Binding an oomycete helitron helicase-like domain

How can a small protein cover exposed nonpolar side chains while satisfying the charged groups beside them? That is the problem posed by this helitron helicase-like domain-containing protein from Oomycota, whose largely helical site mixes greasy and aromatic residues with glutamates and glutamines. Binding was never measured: every structure and effect described here comes from computational prediction.

Target sequence: MERMLDAFKTNITPAQAMKLFTAPKDAKRSWPYHYMYLVAISEATGSSADYLVLNNIVLYASPQLRTVLMAKVDQSRTDYLQHAEELAHFAQSAREQLPAQGDAELP

Starting sequence of the 68-residue minibinder: MSKEERIRLLKRLLRRAGRRTRRKMRRALRVGRKYGKDSKEFERAFKEYEKAFNELPDIFQEYLEELN

Here is the predicted structure of the unmutated complex.
Amino acid sequence: MERMLDAFKTNITPAQAMKLFTAPKDAKRSWPYHYMYLVAISEATGSSADYLVLNNIVLYASPQLRTVLMAKVDQSRTDYLQHAEELAHFAQSAREQLPAQGDAELP
Amino acid sequence: MSKEERIRLLKRLLRRAGRRTRRKMRRALRVGRKYGKDSKEFERAFKEYEKAFNELPDIFQEYLEELN
Repeated sequence: MERMLDAFKTNITPAQAMKLFTAPKDAKRSWPYHYMYLVAISEATGSSADYLVLNNIVLYASPQLRTVLMAKVDQSRTDYLQHAEELAHFAQSAREQLPAQGDAELP
Repeated sequence: MSKEERIRLLKRLLRRAGRRTRRKMRRALRVGRKYGKDSKEFERAFKEYEKAFNELPDIFQEYLEELN
């Protein structure tokens, strides 16, 4: 089973990490779970990859929300985890306003 | 309380809530590494983290309203 075991390991290769950081969120997992998962990957790389956590949430976790999340990015911020956490909250709230099927119901 | 004072208060509350949420998240990660993702220990720790995570939207909404 490919669960959080790879993210819980202490030595993920850079190639493995980049594959995980560019993958979408598992649709059955909540946004707080996904954020935690990304942070675990960042820690397991042996160096800070906090920017890549933010990048995944904005660009890769939900293609449906990409444009809205890109509009919320503050490029002057370097507190990447806090910024990513805030955007994950926004993504969760935007998901609550959208039907479960996603963009089929929105104008 | 002035608008500026309320904005400073909300910023402080957001920072405090963010730090608390990350502490609970990191505890859940440690528990998951030790006991596994299917353990009762991880389920309990993750739910504590999730509660903290879910408390932030109300504070954040108030902050956005004060900026306008």

The binder meets the target with two helices joined by a loop. All mutations are in the binder. Each mutant is made from, and compared with, the working design, meaning the best one so far.

1. What happens when glycine 32 is changed to glutamate and phenylalanine 53 to tyrosine? Predicted affinity falls sharply, and the mutant has no reliable placement on the target. Gly32, in the first helix, only grazes target Phe8, while Phe53, in the second, rests against target Pro32, Ala88 and His89. A new charge or a new hydroxyl could be costly in these largely nonpolar surroundings, but either mutation may be responsible.

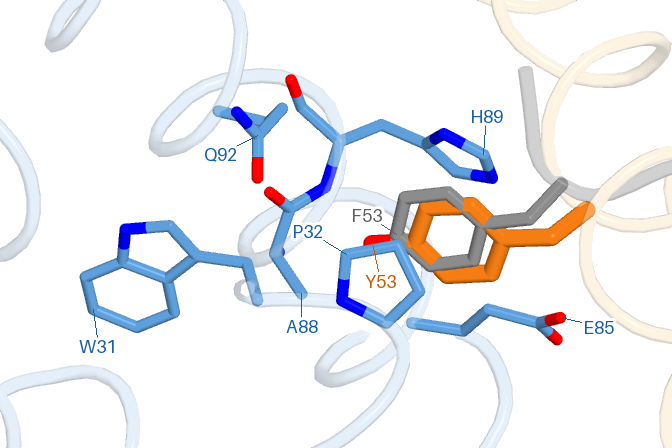
Phenylalanine 53 to tyrosine near target Pro32, Ala88 and His89, with the old side chain gray, the new one orange and target residues blue. In every panel, a dashed line is a polar contact in that particular model; the description keeps to bonds found in a majority of the models.

2. How does the binder fare with arginine 15 to lysine and lysine 37 to phenylalanine? The modelled interface improves. Arg15 has no lasting contact, and Lys15 merely brushes target Asp79 and Gln82. In the loop, Lys37 sits close to target Arg29, whereas Phe37 lightly touches target Glu2. Relief of repulsion between positive charges is a plausible cause, though the mutations are not tested apart. Both enter the working design.

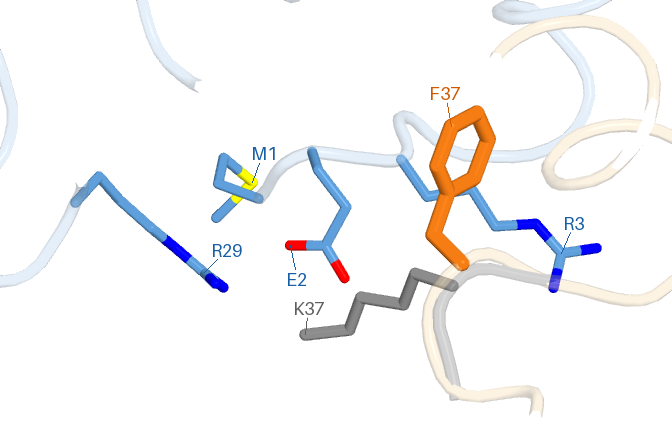
Lysine 37 to phenylalanine, with target Glu2 and Arg29.

3. What follows from phenylalanine 37 to lysine together with proline 57 to tyrosine? The mutant is far inferior by the score, with no dependable binding mode. It returns a positive charge to the loop and replaces a compact second-helix residue that lies against target His89. Repulsion may return, and tyrosine may be too bulky for the space that proline fills.

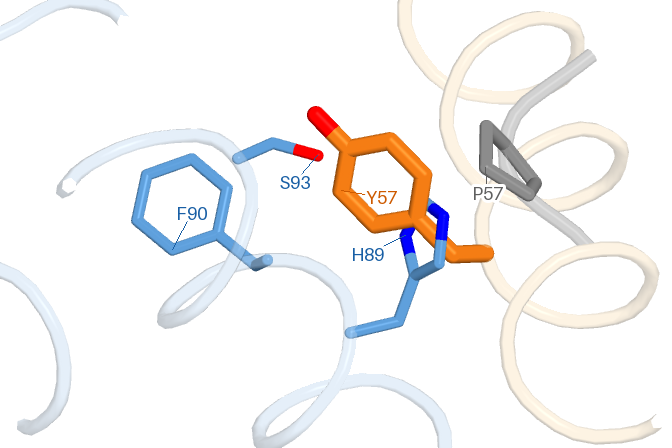
Proline 57 to tyrosine, overlaid on the earlier design's pose, by target His89 and Phe90.

4. What is the effect of methionine 25 to tryptophan and phenylalanine 37 to leucine? The modelled interaction gets much weaker, and the binder's position becomes uncertain. Met25 reaches from the first helix to target Tyr35, Met36 and Val39, where a rigid double ring may not fit as a flexible chain does. Phe37 has only a faint contact with target Glu2 to lose, which makes position 25 the likelier cause.

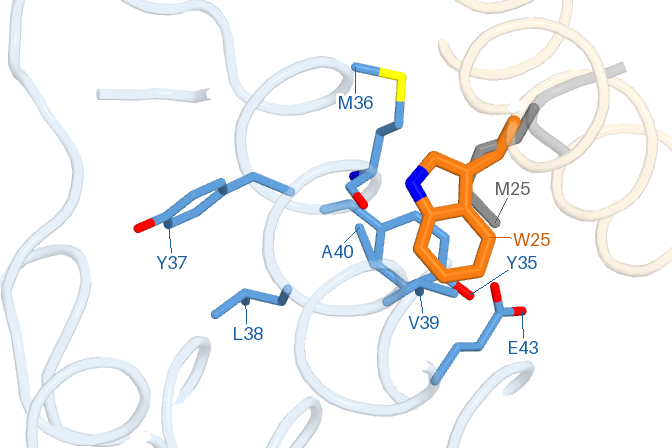
Methionine 25 to tryptophan, overlaid on the earlier design's pose, among target Tyr35, Met36 and Val39.

5. Where do arginine 22 to glutamate and leucine 29 to serine lead? Predicted affinity drops steeply, leaving no trustworthy complex. Arg22 lies along target Leu81 and Gln82, hydrogen-bonds to Gln82 and forms a salt bridge with Glu85, which a glutamate would be expected to repel. Leu29 covers target Met36 and Ala40, a job for which serine is probably too small and polar.

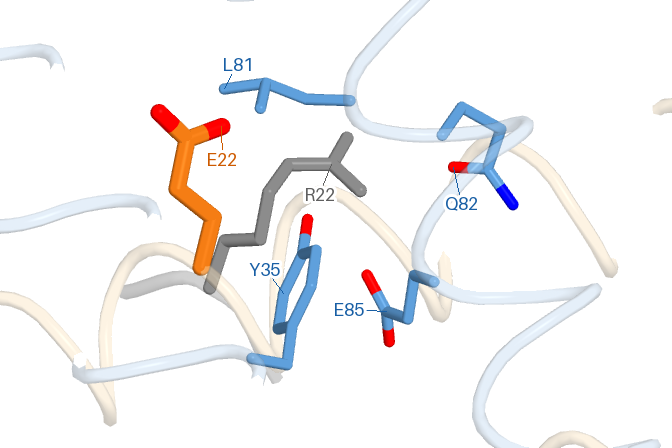
Arginine 22 to glutamate, overlaid on the earlier design's pose, facing target Gln82 and Glu85.

6. How do arginine 33 to aspartate and phenylalanine 60 to tyrosine affect the complex? The modelled interface deteriorates badly, and no clear arrangement emerges. Arg33 only skims target Phe8 here, but it pairs with target Glu43 in the starting design, so aspartate may bring like charges together. Phe60 lies against target Glu86, His89 and Phe90, where an added hydroxyl might lack room.

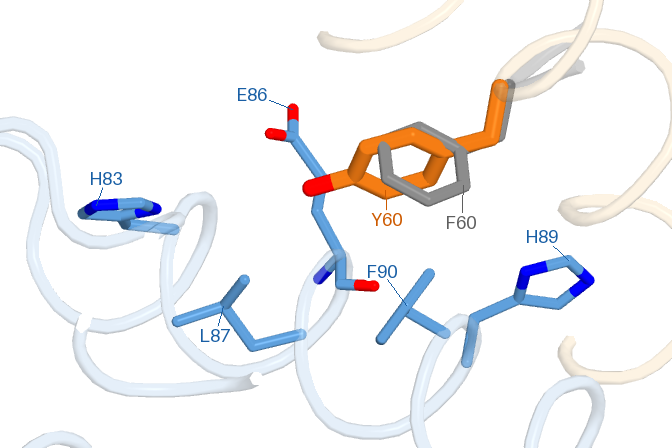
Phenylalanine 60 to tyrosine, overlaid on the earlier design's pose, beside target Glu86, His89 and Phe90.

7. What comes of arginine 26 to asparagine with phenylalanine 53 to leucine? By the score this mutant is greatly inferior, and it cannot be placed with confidence. Neutral asparagine cannot keep the salt bridge from Arg26 to target Glu43. Leucine lacks the flat face that Phe53 presents to target Pro32, Glu85, Ala88 and His89. Both substitutions at position 53 accompany large setbacks, which suggests, without proving, a preference for phenylalanine.

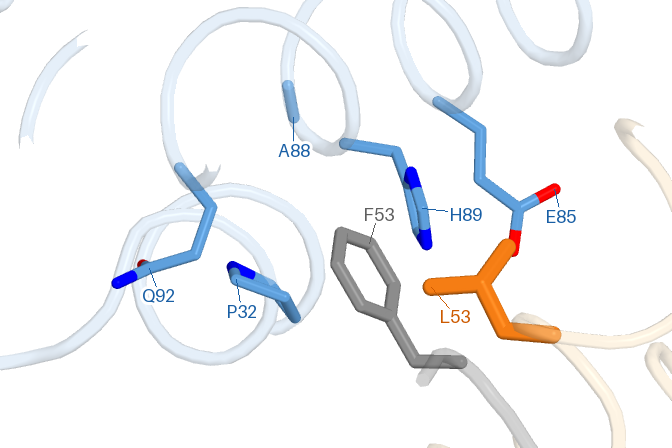
Phenylalanine 53 to leucine, with target Pro32, Ala88 and His89.

8. What results from leucine 29 to phenylalanine and leucine 56 to phenylalanine? Predicted affinity falls a long way. Phe29 keeps target Met36 and Ala40 and adds Phe8, while Phe56 extends from target Glu85 to Glu86 and His89. Elsewhere, binder Thr21 gains a hydrogen bond to target Glu85, and binder Phe37 and Glu50 meet target Leu5 and Pro32, respectively. These contacts do not explain the decline, and they show that touching more of the target is no guarantee of a better design.

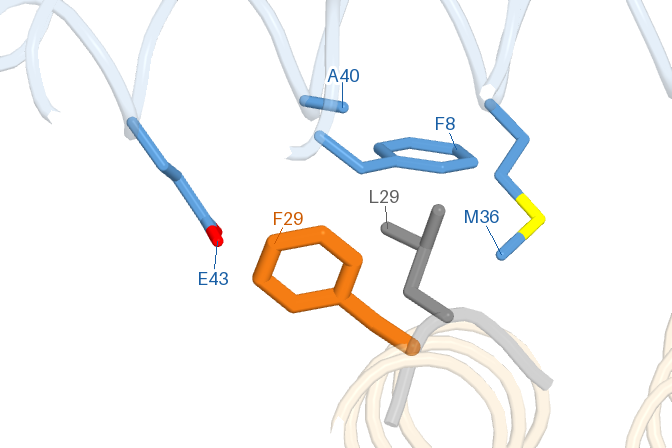
Leucine 29 to phenylalanine, near target Phe8, Met36 and Ala40.

9. How does the design respond to arginine 22 to leucine and methionine 25 to phenylalanine? The modelled interaction weakens greatly, and the binder finds no settled position. Leucine can supply neither the hydrogen bond to target Gln82 nor the salt bridge to Glu85. Phenylalanine, like tryptophan earlier, puts a stiff ring where methionine adapts to target Tyr35, Met36 and Val39. Either change could account for the result.

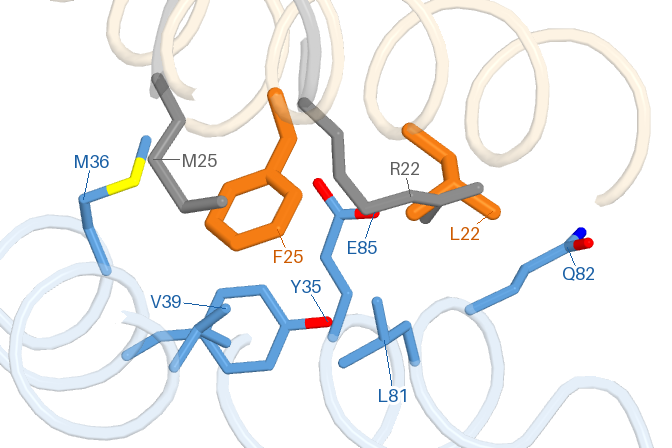
Methionine 25 to phenylalanine and arginine 22 to leucine, with target Met36, Val39, Gln82 and Glu85.

10. What do leucine 29 to valine and arginine 33 to histidine bring? The modelled interface deteriorates severely, with no credible docked structure. Valine is shorter than leucine and may not reach target Met36 and Ala40. Histidine replaces an arginine that only grazes target Phe8, but it also gives up length and a dependable positive charge in the neighborhood of target Glu43.

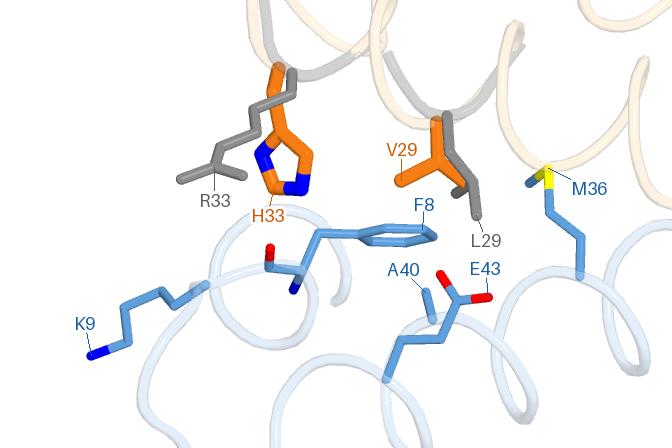
Leucine 29 to valine and arginine 33 to histidine, with target Phe8, Met36, Ala40 and Glu43.

11. What happens with glycine 18 to arginine and arginine 26 to tyrosine? Predicted affinity rises. Gly18 hardly reaches target Gln82 and Glu85, whereas Arg18 lies against Glu86 and forms a salt bridge with it. Position 26 trades its salt bridge to target Glu43 for packing on Val39, perhaps offering nonpolar surface that asparagine could not. Binder Glu50 also gains a hydrogen bond to target Ser30 and contact with Pro32. The gains apparently outweigh the lost backbone hydrogen bond from binder Leu14 to target Gln82 and lost packing by binder Thr21 and Phe60. The working design takes both mutations.

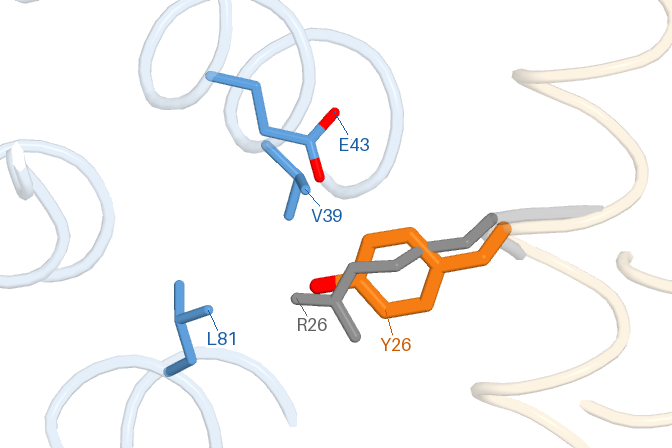
Arginine 26 to tyrosine, next to target Val39 and Glu43.

12. How do phenylalanine 46 to asparagine and leucine 56 to methionine compare? Predicted affinity holds about level, so the working design stands. Phe46, in the second helix, covers target Tyr33 and Met36, which Asn46 scarcely touches. Met56 meets target His89 as leucine does, and binder Arg18 adds packing on target Gln82 and a salt bridge to Glu85. Either the ring at 46 is dispensable or the other changes offset its loss.

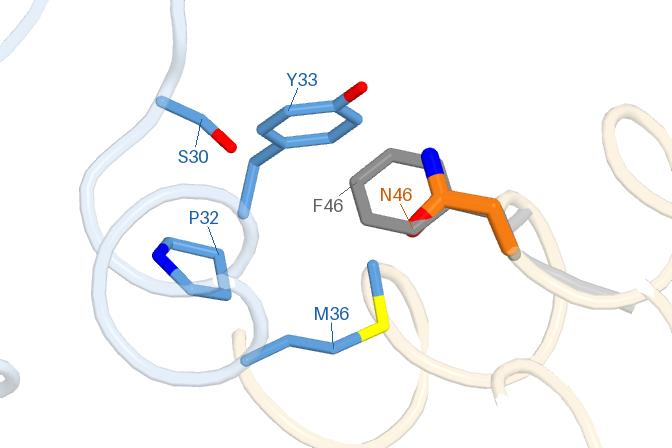
Phenylalanine 46 to asparagine, with target Tyr33 and Met36.

13. What is the outcome of arginine 18 to lysine and threonine 21 to lysine? The modelled interaction is essentially unchanged, and neither mutation is kept. Lys18 rests on target Gln82 without the salt bridge to Glu86, while Lys21 turns threonine's faint contact with target Glu85 into packing and a salt bridge. Binder Tyr26 gains a hydrogen bond to target Glu43, and binder Phe53 loses touch with target Gln92. One charge pair seems to substitute for another.

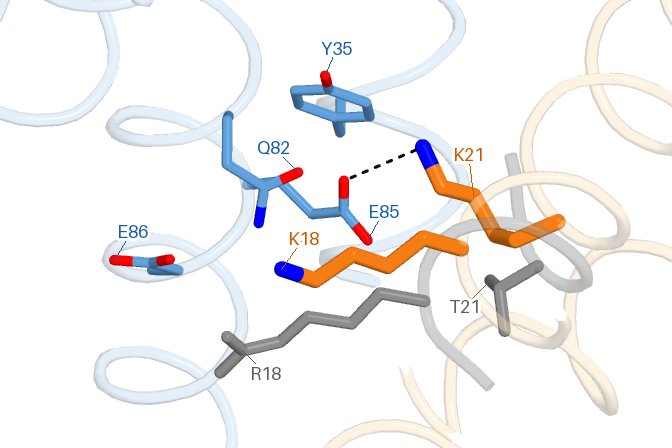
Arginine 18 to lysine and threonine 21 to lysine, facing target Gln82, Glu85 and Glu86.

14. And if arginine 18 to lysine is paired with glutamate 50 to lysine? The mutant is far inferior by the score, and its placement is unreliable. Glu50 hydrogen-bonds to target Ser30 and leans on Pro32, and lysine cannot accept a hydrogen bond as glutamate does. Because Lys18 is tolerated in the previous mutant, suspicion falls on position 50, although Lys21 is no longer there to compensate for a lost Glu86 salt bridge.

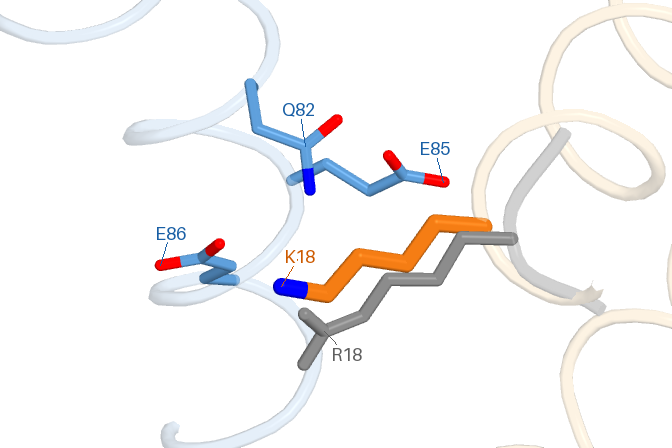
Arginine 18 to lysine, overlaid on the earlier design's pose, near target Glu85 and Glu86.

15. What follows from leucine 29 to isoleucine and leucine 56 to valine? The modelled interaction gets stronger. Position 29 shifts from target Phe8 and Met36 to Met36, Val39 and Ala40, while Val56 keeps the contact with target His89. Binder Arg33 gains a hydrogen bond to the backbone of target Ala40, and binder Phe53 slips away from target Gln92. Isoleucine may offer a fit that serine, valine and phenylalanine miss, though Val56 may share the credit. Both are carried forward.

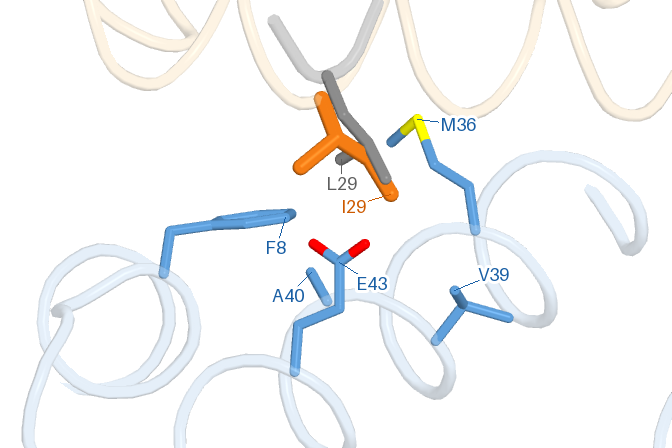
Leucine 29 to isoleucine, among target Met36, Val39 and Ala40.

16. How does the binder fare with phenylalanine 46 to tyrosine and tyrosine 49 to methionine? Predicted affinity falls heavily. Tyr46 keeps target Tyr33 and Met36 and hydrogen-bonds to Ser30, but leaves Pro32. Met49 still touches target Pro32, yet lacks tyrosine's hydrogen bond to that residue's backbone and its packing on Met36. Binder Phe42 also loses target Tyr33. Since position 46 accepts asparagine in an earlier mutant, losing Tyr49 is the likelier cause, though a poorly fitting Tyr46 remains possible.

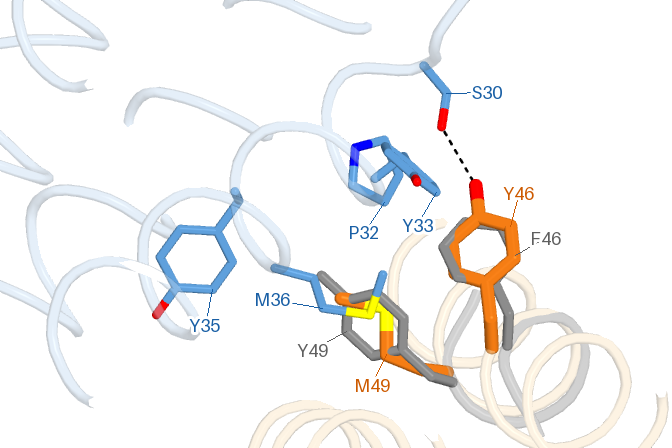
Phenylalanine 46 to tyrosine and tyrosine 49 to methionine, with target Ser30, Pro32, Tyr33 and Met36.

The best design overall is mutant 15, which carries Lys15, Arg18, Tyr26, Ile29, Phe37 and Val56. It is far superior to the starting design by the score, and its interface is predicted with confidence.

Final sequence: MSKEERIRLLKRLLKRARRRTRRKMYRAIRVGRKYGFDSKEFERAFKEYEKAFNEVPDIFQEYLEELN

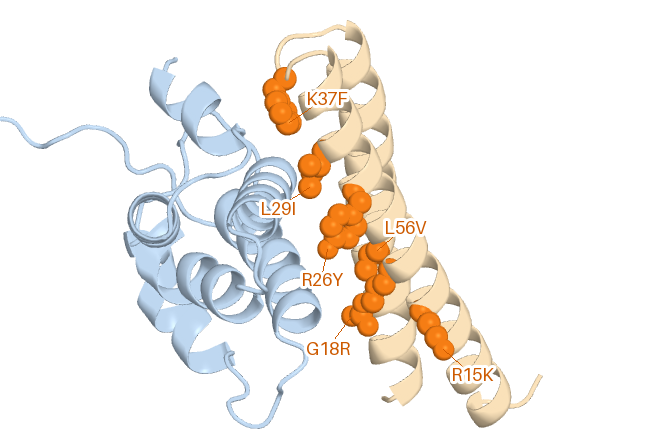
The final complex, with the target pale blue, the binder pale orange and side chains that differ from the start as orange spheres.

What does this target want from a binder? Because the mutations come in pairs, preferences at single positions are inferences. The predictions favor a nonpolar center over target Met36, Val39 and Ala40, supplied by flexible Met25 and branched Ile29, with Tyr26 at its edge. They favor aromatic rings around target Pro32, especially Tyr49, with its hydrogen bond to the target backbone, and Phe53, which also reaches target Ala88 and His89. Binder Phe42 and Phe46 cover target Tyr33 and Met36, although Phe46 appears replaceable. Compact Val56 and Pro57 suit target His89, and Phe37 gives the loop an uncharged contact with target Phe8.

Around this center, the predictions favor long, positively charged side chains: Arg18 for target Glu86, Arg22 for Gln82, and Arg33 for Glu43 and the Ala40 backbone. Binder Glu50 beside target Pro32, and binder Asn54, which hydrogen-bonds to target Gln92, complete the rim. The modelled results argue against rings at positions 25, 29, 56 and 57, short side chains at 29, acids at 22 and 33, positive charge at 37 and 50, and replacing Tyr49 or Phe53.